Q: The target is a TusA family sulfurtransferase from Hyphomicrobiales: MMDEAEATRGADADRFLDARGIACPLPVLKARKHLAGMAPGERLRVEATDPMAAIDLPHLCQEDGHLLVRQERFEEAGRTILRFVIERGTRVAQSD

The starting design is a 63-residue minibinder: QPSYEEALESAIRKNGGSEIFLKKLYKKDPKKAKEILRTLFEMSEGNPEIEAFAYYLRYELEN

Co-folded model of the target and the binder:
Amino acid sequence: MMDEAEATRGADADRFLDARGIACPLPVLKARKHLAGMAPGERLRVEATDPMAAIDLPHLCQEDGHLLVRQERFEEAGRTILRFVIERGTRVAQSD
Amino acid sequence: QPSYEEALESAIRKNGGSEIFLKKLYKKDPKKAKEILRTLFEMSEGNPEIEAFAYYLRYELEN
Repeated sequence: MMDEAEATRGADADRFLDARGIACPLPVLKARKHLAGMAPGERLRVEATDPMAAIDLPHLCQEDGHLLVRQERFEEAGRTILRFVIERGTRVAQSD
Repeated sequence: QPSYEEALESAIRKNGGSEIFLKKLYKKDPKKAKEILRTLFEMSEGNPEIEAFAYYLRYELEN
């Protein structure tokens, strides 16, 4: 079950969250849930189309102690996509 | 379609933590905070709630 890791897109990520077409607050809630279940040092790639993700995901990283490794913006099929690569920090997750 | 005031009130109510975060970021790294705000403006076309919130945030950061 390592197909996403073998796809090489976003080569720095161990897991992928597709949050395109999903409105706030769901992208940040889903990202927080994924990160809470990941080991420290593992990386999550998140792709979102809600503009609020540009604030919310950096905020999540600071609040929960994760590293925002990279943030990119690109166009796909007429939509602007925000891509985040987040490295799970060492702090114990508080959310369920 | 909501009024400007209704859209703004909704955005503020939903995004208080992000507003506080951006204000703190602006004090430490204003260039990054402005880049985030610019992204919000550039992606807000056709979304009055996001557009209203982006203008509100710009005002708050400048004052």

Where do they meet?

A: The binder's three helices cover a largely nonpolar helical patch formed by target Pro51, Met52, Ala54, Ile55 and Pro58. Around it lie target Asp56, His59 and Gln62, and strands carrying Gln71, Arg73, Thr80 and Leu82. All structures and binding outcomes here are computed, and none has been checked by experiment.

Q: What does F21N+I36F do to the binder?

A: Phe21, in helix 1, rests against target Ile55, Pro58, His59 and Gln62, and Ile36, in helix 2, against target Ala54 and Ile55. Predicted affinity decreases sharply, and no reliable binding mode emerges. Asparagine probably cannot replace the ring's broad surface, while phenylalanine at 36 may crowd the interface.

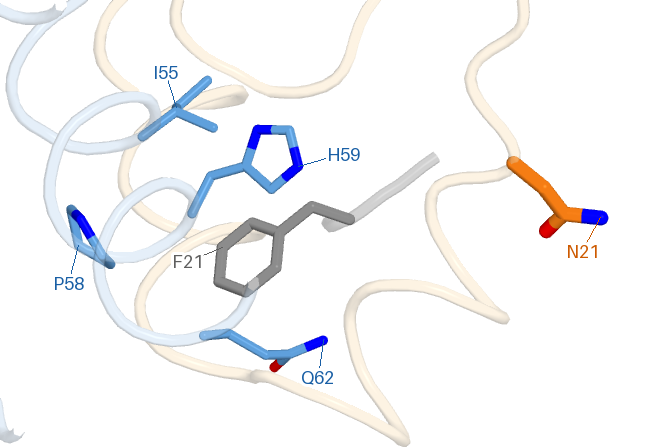
F21N is overlaid on the earlier pose, with the old side chain gray, the new one orange, and target Ile55, Pro58, His59 and Gln62 blue. Dashes in these pictures mark polar contacts in a single prediction; the description keeps to bonds found in a majority of the models.

Q: And S18P+I36A+L57M?

A: Besides trimming Ile36, this replaces binder Ser18, which touches target Ile55 and hydrogen-bonds to Asp56, and binder Leu57, which grazes Ile55. It is predicted to destabilize the complex severely, leaving the binder's placement uncertain. Proline lacks the hydroxyl and may distort helix 1.

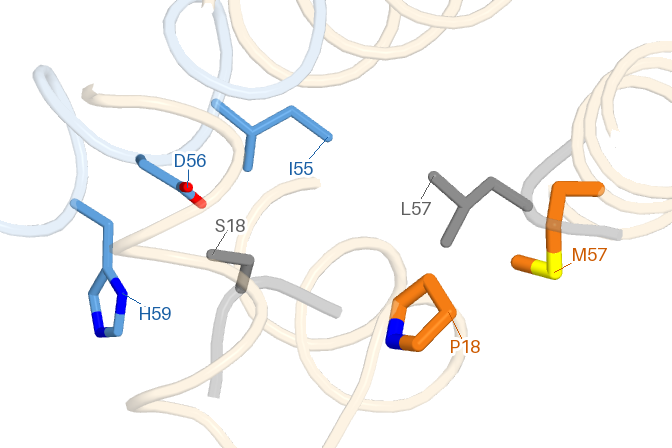
S18P+L57M is overlaid on the earlier pose beside target Ile55, Asp56 and His59.

Q: How about F21L+E42D+M43I+L57F?

A: Along with Phe21 and Leu57, two helix 2 residues change: Glu42, salt-bridged to target Arg73, and Met43, lying against target Pro51, Thr80 and Leu82. The variant is predicted to diminish binding greatly and finds no convincing fit. Leucine and isoleucine may lack the reach of the ring and the flexible methionine.

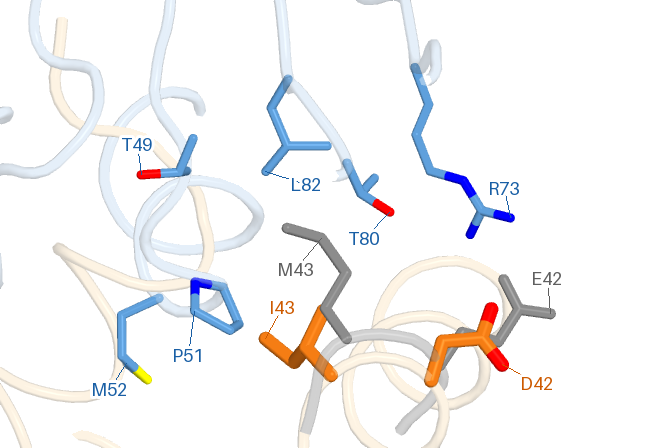
M43I+E42D appears on the earlier pose with target Thr49, Pro51, Met52, Arg73, Thr80 and Leu82.

Q: What about F21S+E42A?

A: This removes both the ring over target Ile55 and the charge paired with target Arg73. Predicted affinity decreases steeply. The new contacts are uncertain, but both replacements are probably too small to keep the old ones.

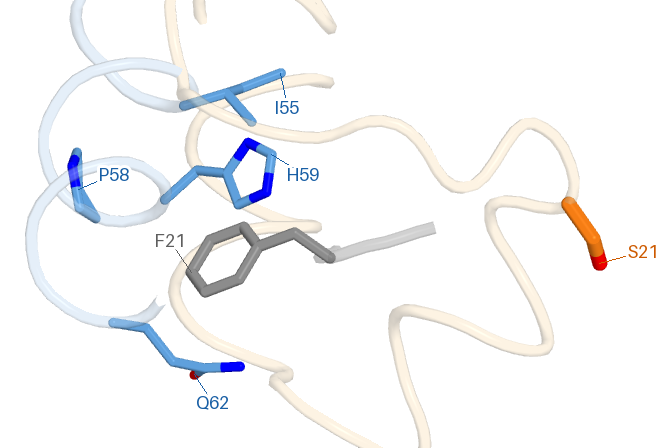
F21S is placed on the earlier pose against target Ile55, Pro58, His59 and Gln62.

Q: Still from the starting design, what does L40V+E42D+N47Y do?

A: Binder Leu40 touches target Pro51 and Met52, Glu42 pairs with Arg73, and the binder's loop residue Asn47 has no lasting contact. The variant is predicted to boost binding greatly and becomes the working design. Val40 meets target Ile55, Asp42 keeps the salt bridge while also nestling against Arg73, and Tyr47 covers Pro51. Binder Thr39 gains target Leu82, while Ser18 loses Ile55. Aromatic rings pack well against proline, so Tyr47 plausibly helps, though its share cannot be separated.

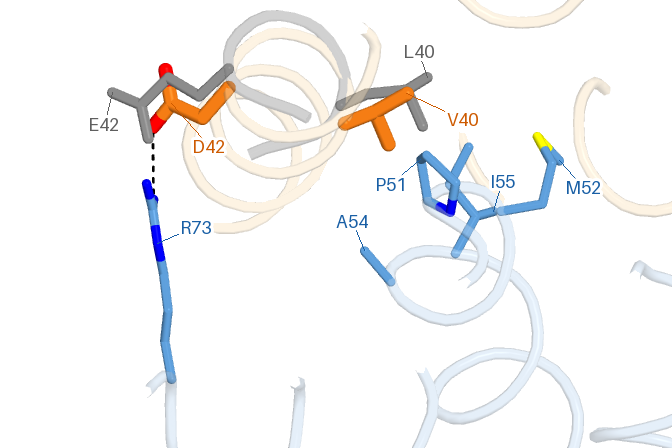
L40V+E42D is shown with target Pro51, Met52, Ala54, Ile55 and Arg73.

Q: From there, what of F21Q+I36M+V40L+F53W?

A: Binder Phe21, Ile36 and Val40 all contact target Ile55, and Phe53, in helix 3, contacts target Met52. The set is predicted to destabilize the complex strongly, with no dependable geometry. Glutamine may cover the patch poorly, and the larger residues at 40 and 53 may not fit.

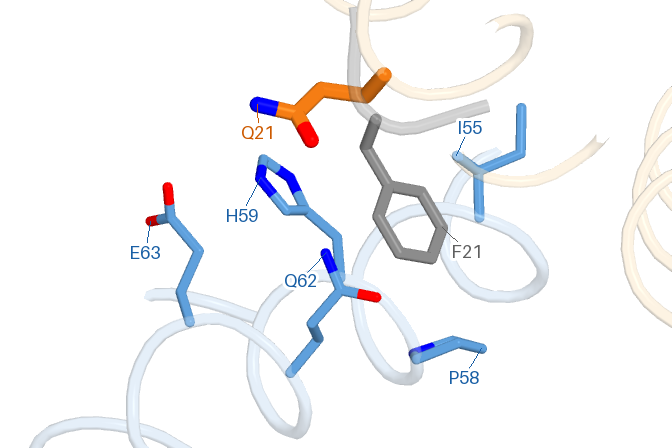
F21Q is overlaid on the earlier pose near target Ile55, Pro58, His59, Gln62 and Glu63.

Q: And D42Y+Y47F+F53M?

A: The outgoing residues engage target Arg73, Pro51 and Met52, respectively. There is a large decrease in predicted affinity, and the docking is unresolved. Losing the negative charge beside Arg73 and the ring against Met52 could both contribute.

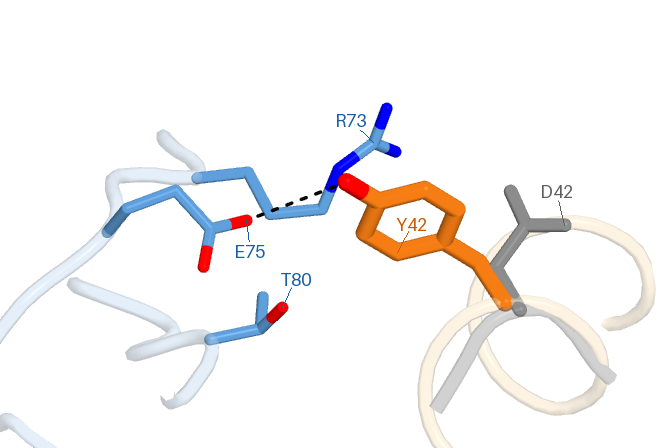
D42Y is shown with target Arg73, Glu75 and Thr80.

Q: What happens with I36E+Y47H+I50V+F53Y?

A: Binder Ile36 here touches target Ala54, Ile55 and Pro58, while binder Tyr47, Ile50 and Phe53 together enclose target Pro51 and Met52. The variant is predicted to diminish binding drastically, without a settled orientation. Putting charge and polar groups against these nonpolar residues is probably costly.

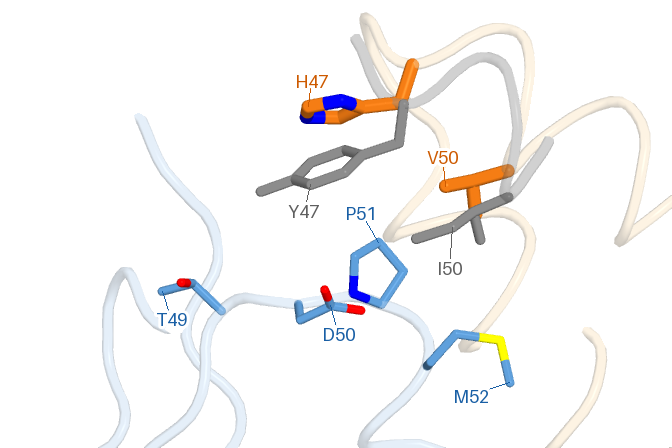
I50V+Y47H appears on the earlier pose with target Thr49, Asp50, Pro51 and Met52.

Q: And with N15R+I36K?

A: Asn15, in helix 1, touches target Met52, and Ile36 faces the nonpolar center of the site. Predicted affinity decreases markedly, and no trustworthy contacts emerge. Lysine at 36, like glutamate, may bury a charge that prefers water.

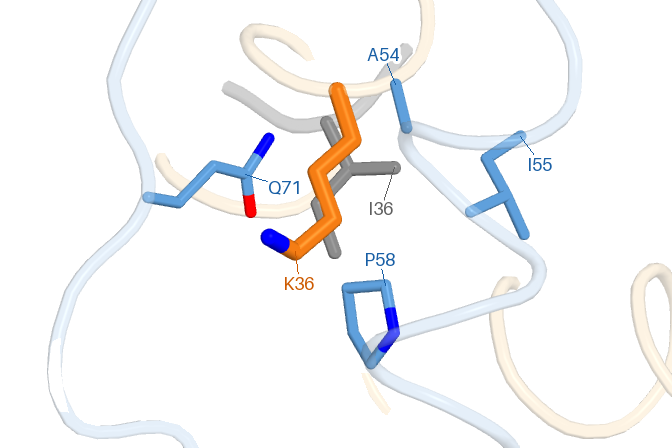
I36K is shown with target Ala54, Ile55, Pro58 and Gln71.

Q: What does N15Y+F41I do?

A: Binder Asn15 contacts only Met52, and binder Phe41 has no persistent target partner. The pair is predicted to stabilize the complex and joins the working design. Tyr15 spans target Cys24 and Met52, Ile41 stays out of contact, and Thr39 loses target Leu82. The ring's wider coverage is the likelier cause, although Ile41 could act indirectly.

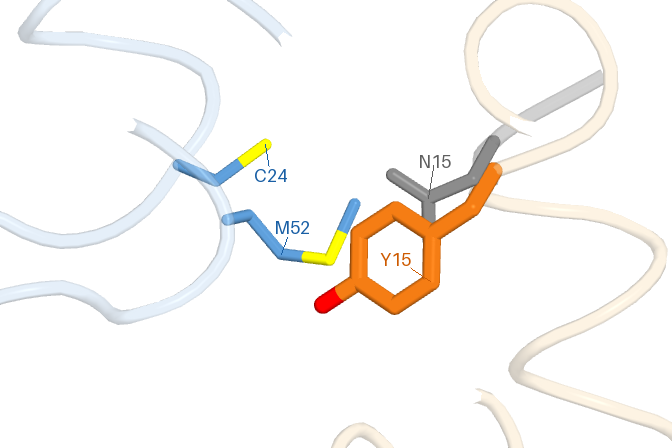
N15Y is shown with target Cys24 and Met52.

Q: How does T39I+V40L fare?

A: In helix 2, Thr39 touches target Ala54, and Val40 by now touches target Pro51 and Ile55. Predicted affinity decreases, so neither substitution is kept. Yet Ile39 adds target Arg73 and Leu82, Leu40 adds Met52, and Ser18 regains Ile55. The contacts do not explain the result: touching more of the target need not mean fitting it better.

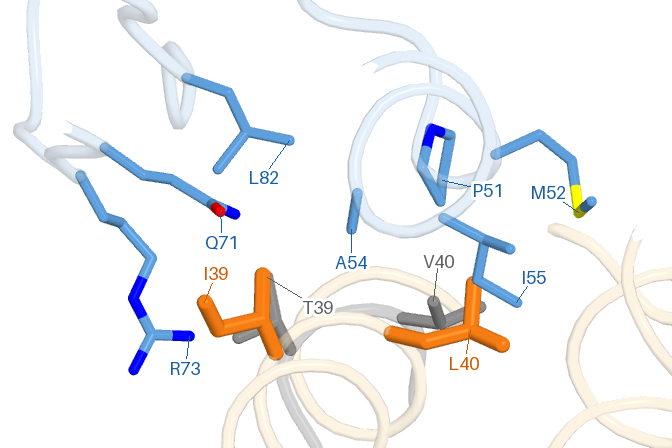
T39I+V40L is shown with target Pro51, Met52, Ala54, Ile55, Gln71, Arg73 and Leu82.

Q: What about S18H+L22F+F53I?

A: Binder Ser18 hydrogen-bonds to target Asp56, binder Leu22 skims target Ile55, and Phe53 leans on Met52. This is predicted to destabilize the complex greatly, with no clear binding mode. Histidine may be too bulky where a small hydroxyl meets Asp56.

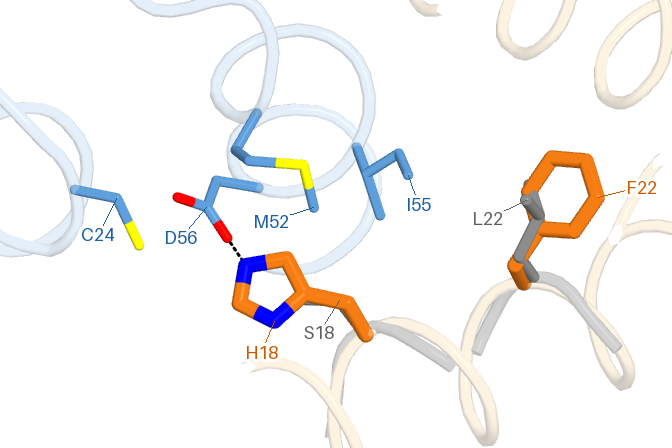
S18H+L22F is shown with target Cys24, Met52, Ile55 and Asp56.

Q: And V40A+D42K+S44L?

A: Along helix 2, Val40 contacts target Pro51 and Ile55, Asp42 pairs with target Arg73, and Ser44 just brushes Pro51. Predicted affinity decreases sharply, and the arrangement is uncertain. Lysine probably repels Arg73, and alanine may leave a gap.

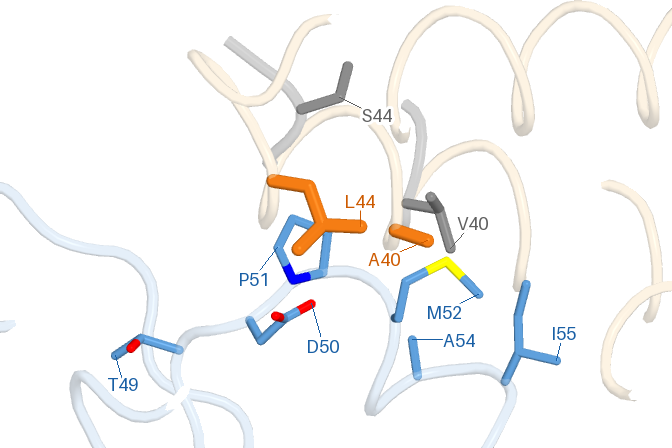
V40A+S44L is overlaid on the earlier pose with target Thr49, Asp50, Pro51, Met52, Ala54 and Ile55.

Q: What comes of S18F+F21Y+M43H+Y47E?

A: In the binder, Ser18 bonds to Asp56, Phe21 covers the target helix, Met43 reaches target Thr49, Pro51, Thr80 and Leu82, and Tyr47 covers Pro51. The variant is predicted to diminish binding severely and cannot be placed reliably. Losing a hydrogen bond while making packing residues more polar may account for it.

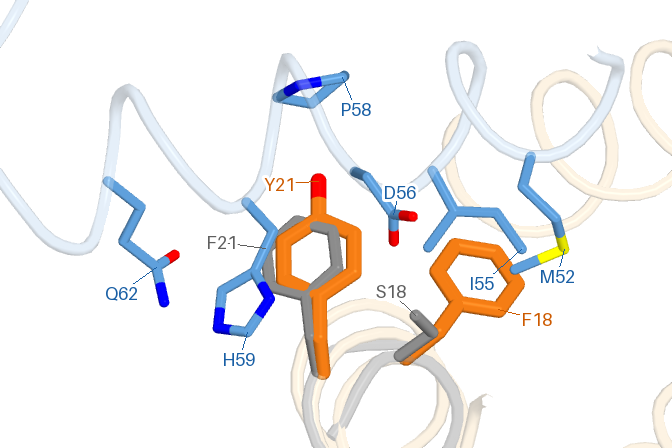
F21Y+S18F appears on the earlier pose with target Met52, Ile55, Asp56, Pro58, His59 and Gln62.

Q: And of Y15N+K32E+V40Q?

A: Binder Tyr15 covers target Cys24 and Met52, Lys32 in helix 2 hardly reaches target Gln71, and Val40 sits against Pro51 and Ile55. Predicted affinity decreases greatly, with no well-defined complex. The reversion probably gives up coverage, while glutamine brings an amide into nonpolar surroundings.

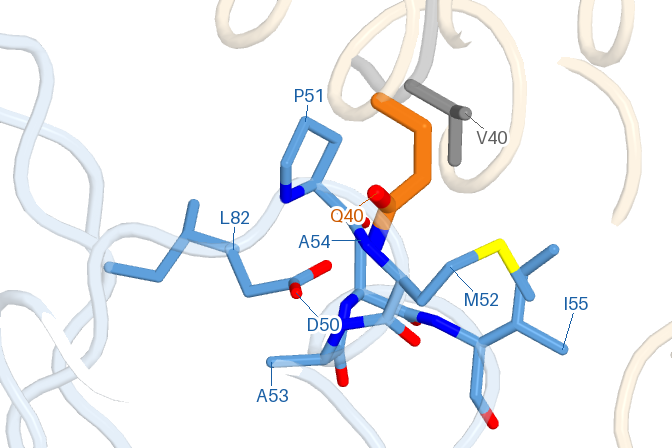
V40Q is placed on the earlier pose among target residues including Pro51, Met52, Ala54 and Ile55.

Q: What does I36L+S44R+F53L do?

A: Binder Ile36 contacts target Ala54 and Ile55, Ser44 grazes Pro51, and Phe53 meets Met52. The variant is predicted to diminish binding and is set aside. Leu36 shifts to target Pro58, Arg44 finds no stable partner, and Leu53 retains Met52. Binder Ser18 gains a hydrogen bond to target His59, and Leu22 settles against Ile55. These contacts offer no clear explanation, though leucine may cover Met52 less fully than a ring.

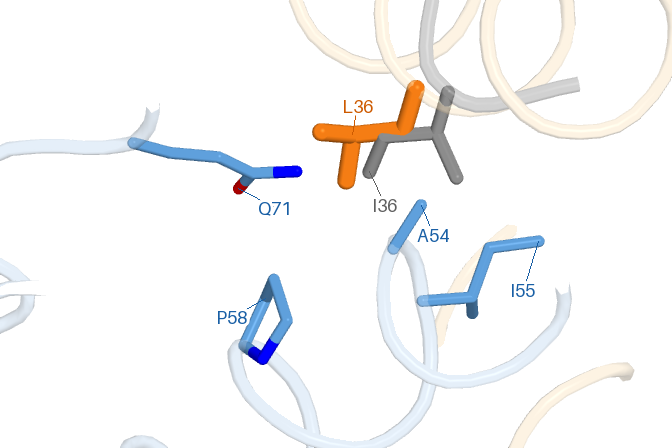
I36L is shown with target Ala54, Ile55, Pro58 and Gln71.

Q: And K14R+G16A+K32R+I36L?

A: Lys14 and Gly16, in helix 1, make no sustained target contact, Lys32 grazes target Gln71, and Ile36 touches Ala54 and Ile55. Predicted affinity increases, and all four substitutions enter the working design. Arg32 hydrogen-bonds to Gln71, Leu36 again moves to Pro58, and Arg14 and Ala16 remain off the interface. The new bond may help, and alanine may steady the helix. Since I36L occurs in both a gain and a loss, its own effect is unclear.

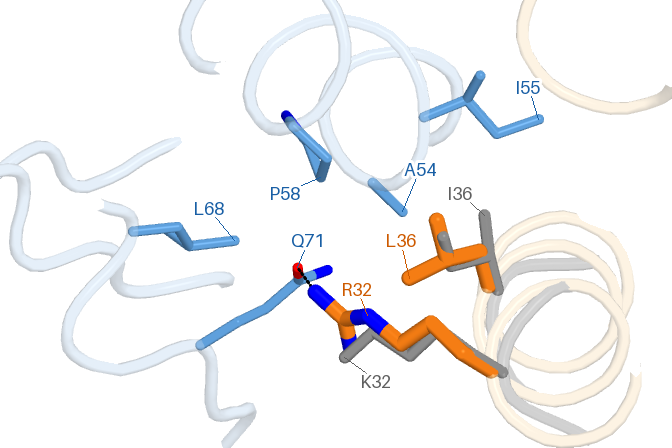
I36L+K32R is shown with target Ala54, Ile55, Pro58, Leu68 and Gln71.

Q: How about R32K+L36V?

A: These replace the binder's contacts with target Gln71 and Pro58. The pair is predicted to destabilize the complex and is not kept. Lys32 has no steady partner, Val36 touches target Ile55 instead, and Val40 loses Pro51. Arginine's longer reach and extra hydrogen-bond donors probably suit Gln71, though the altered packing may matter too.

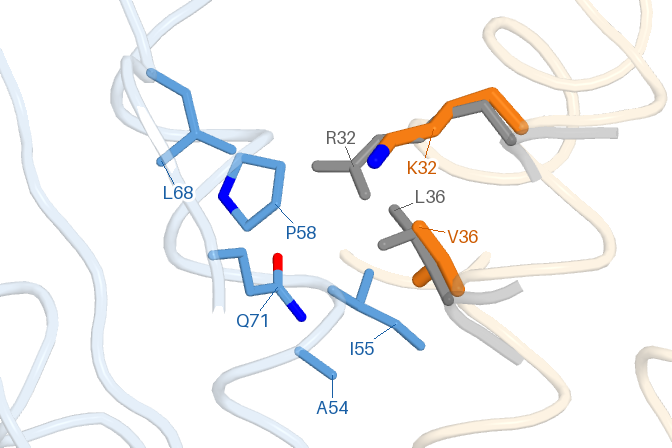
L36V+R32K is shown with target Ala54, Ile55, Pro58, Leu68 and Gln71.

Q: Which design comes out best overall?

A: The one carrying K14R+N15Y+G16A+K32R+I36L+L40V+F41I+E42D+N47Y. It is predicted to boost binding greatly over the start, and its interface is modelled with confidence. Its sequence is: QPSYEEALESAIRRYAGSEIFLKKLYKKDPKRAKELLRTVIDMSEGYPEIEAFAYYLRYELEN

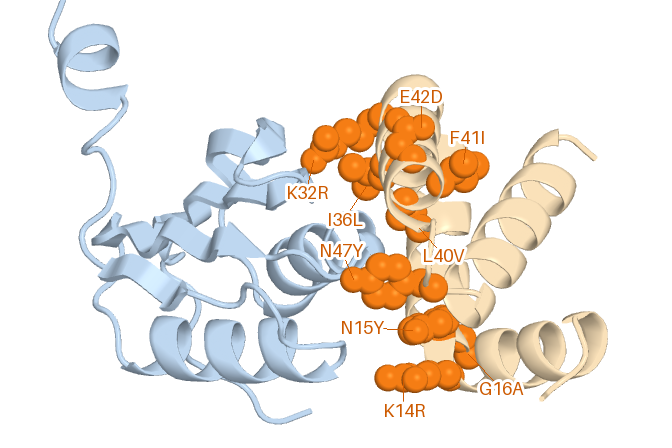
The final complex shows the target in pale blue and the binder in pale orange, with side chains that differ from the start as orange spheres.

Q: So what does this target want from a binder?

A: The predictions favor a closely fitted nonpolar center framed by rings: binder Phe21 over target Ile55 and Pro58, Tyr15 over Cys24 and Met52, Tyr47 on Pro51, and Phe53 on Met52. Between them, they favor aliphatic binder residues, with Leu36 on Pro58, compact Val40 on Pro51 and Ile55, Ile50 on Pro51 and Met52, and flexible Met43 reaching the target's strands. Small Thr39 rests on target Ala54. At the rim they favor matched polar partners: binder Ser18 for target Asp56, Arg32 for Gln71, and an acid at 42 for Arg73.

They disfavor variants that replace Phe21 or Phe53, put charge at 36 or a polar group at 40, bring proline or bulk to 18, or remove the negative charge at 42. Extra bulk at 39 and 40 is also disfavored despite adding contacts. Every variant combines substitutions, so each preference at a single position remains an inference.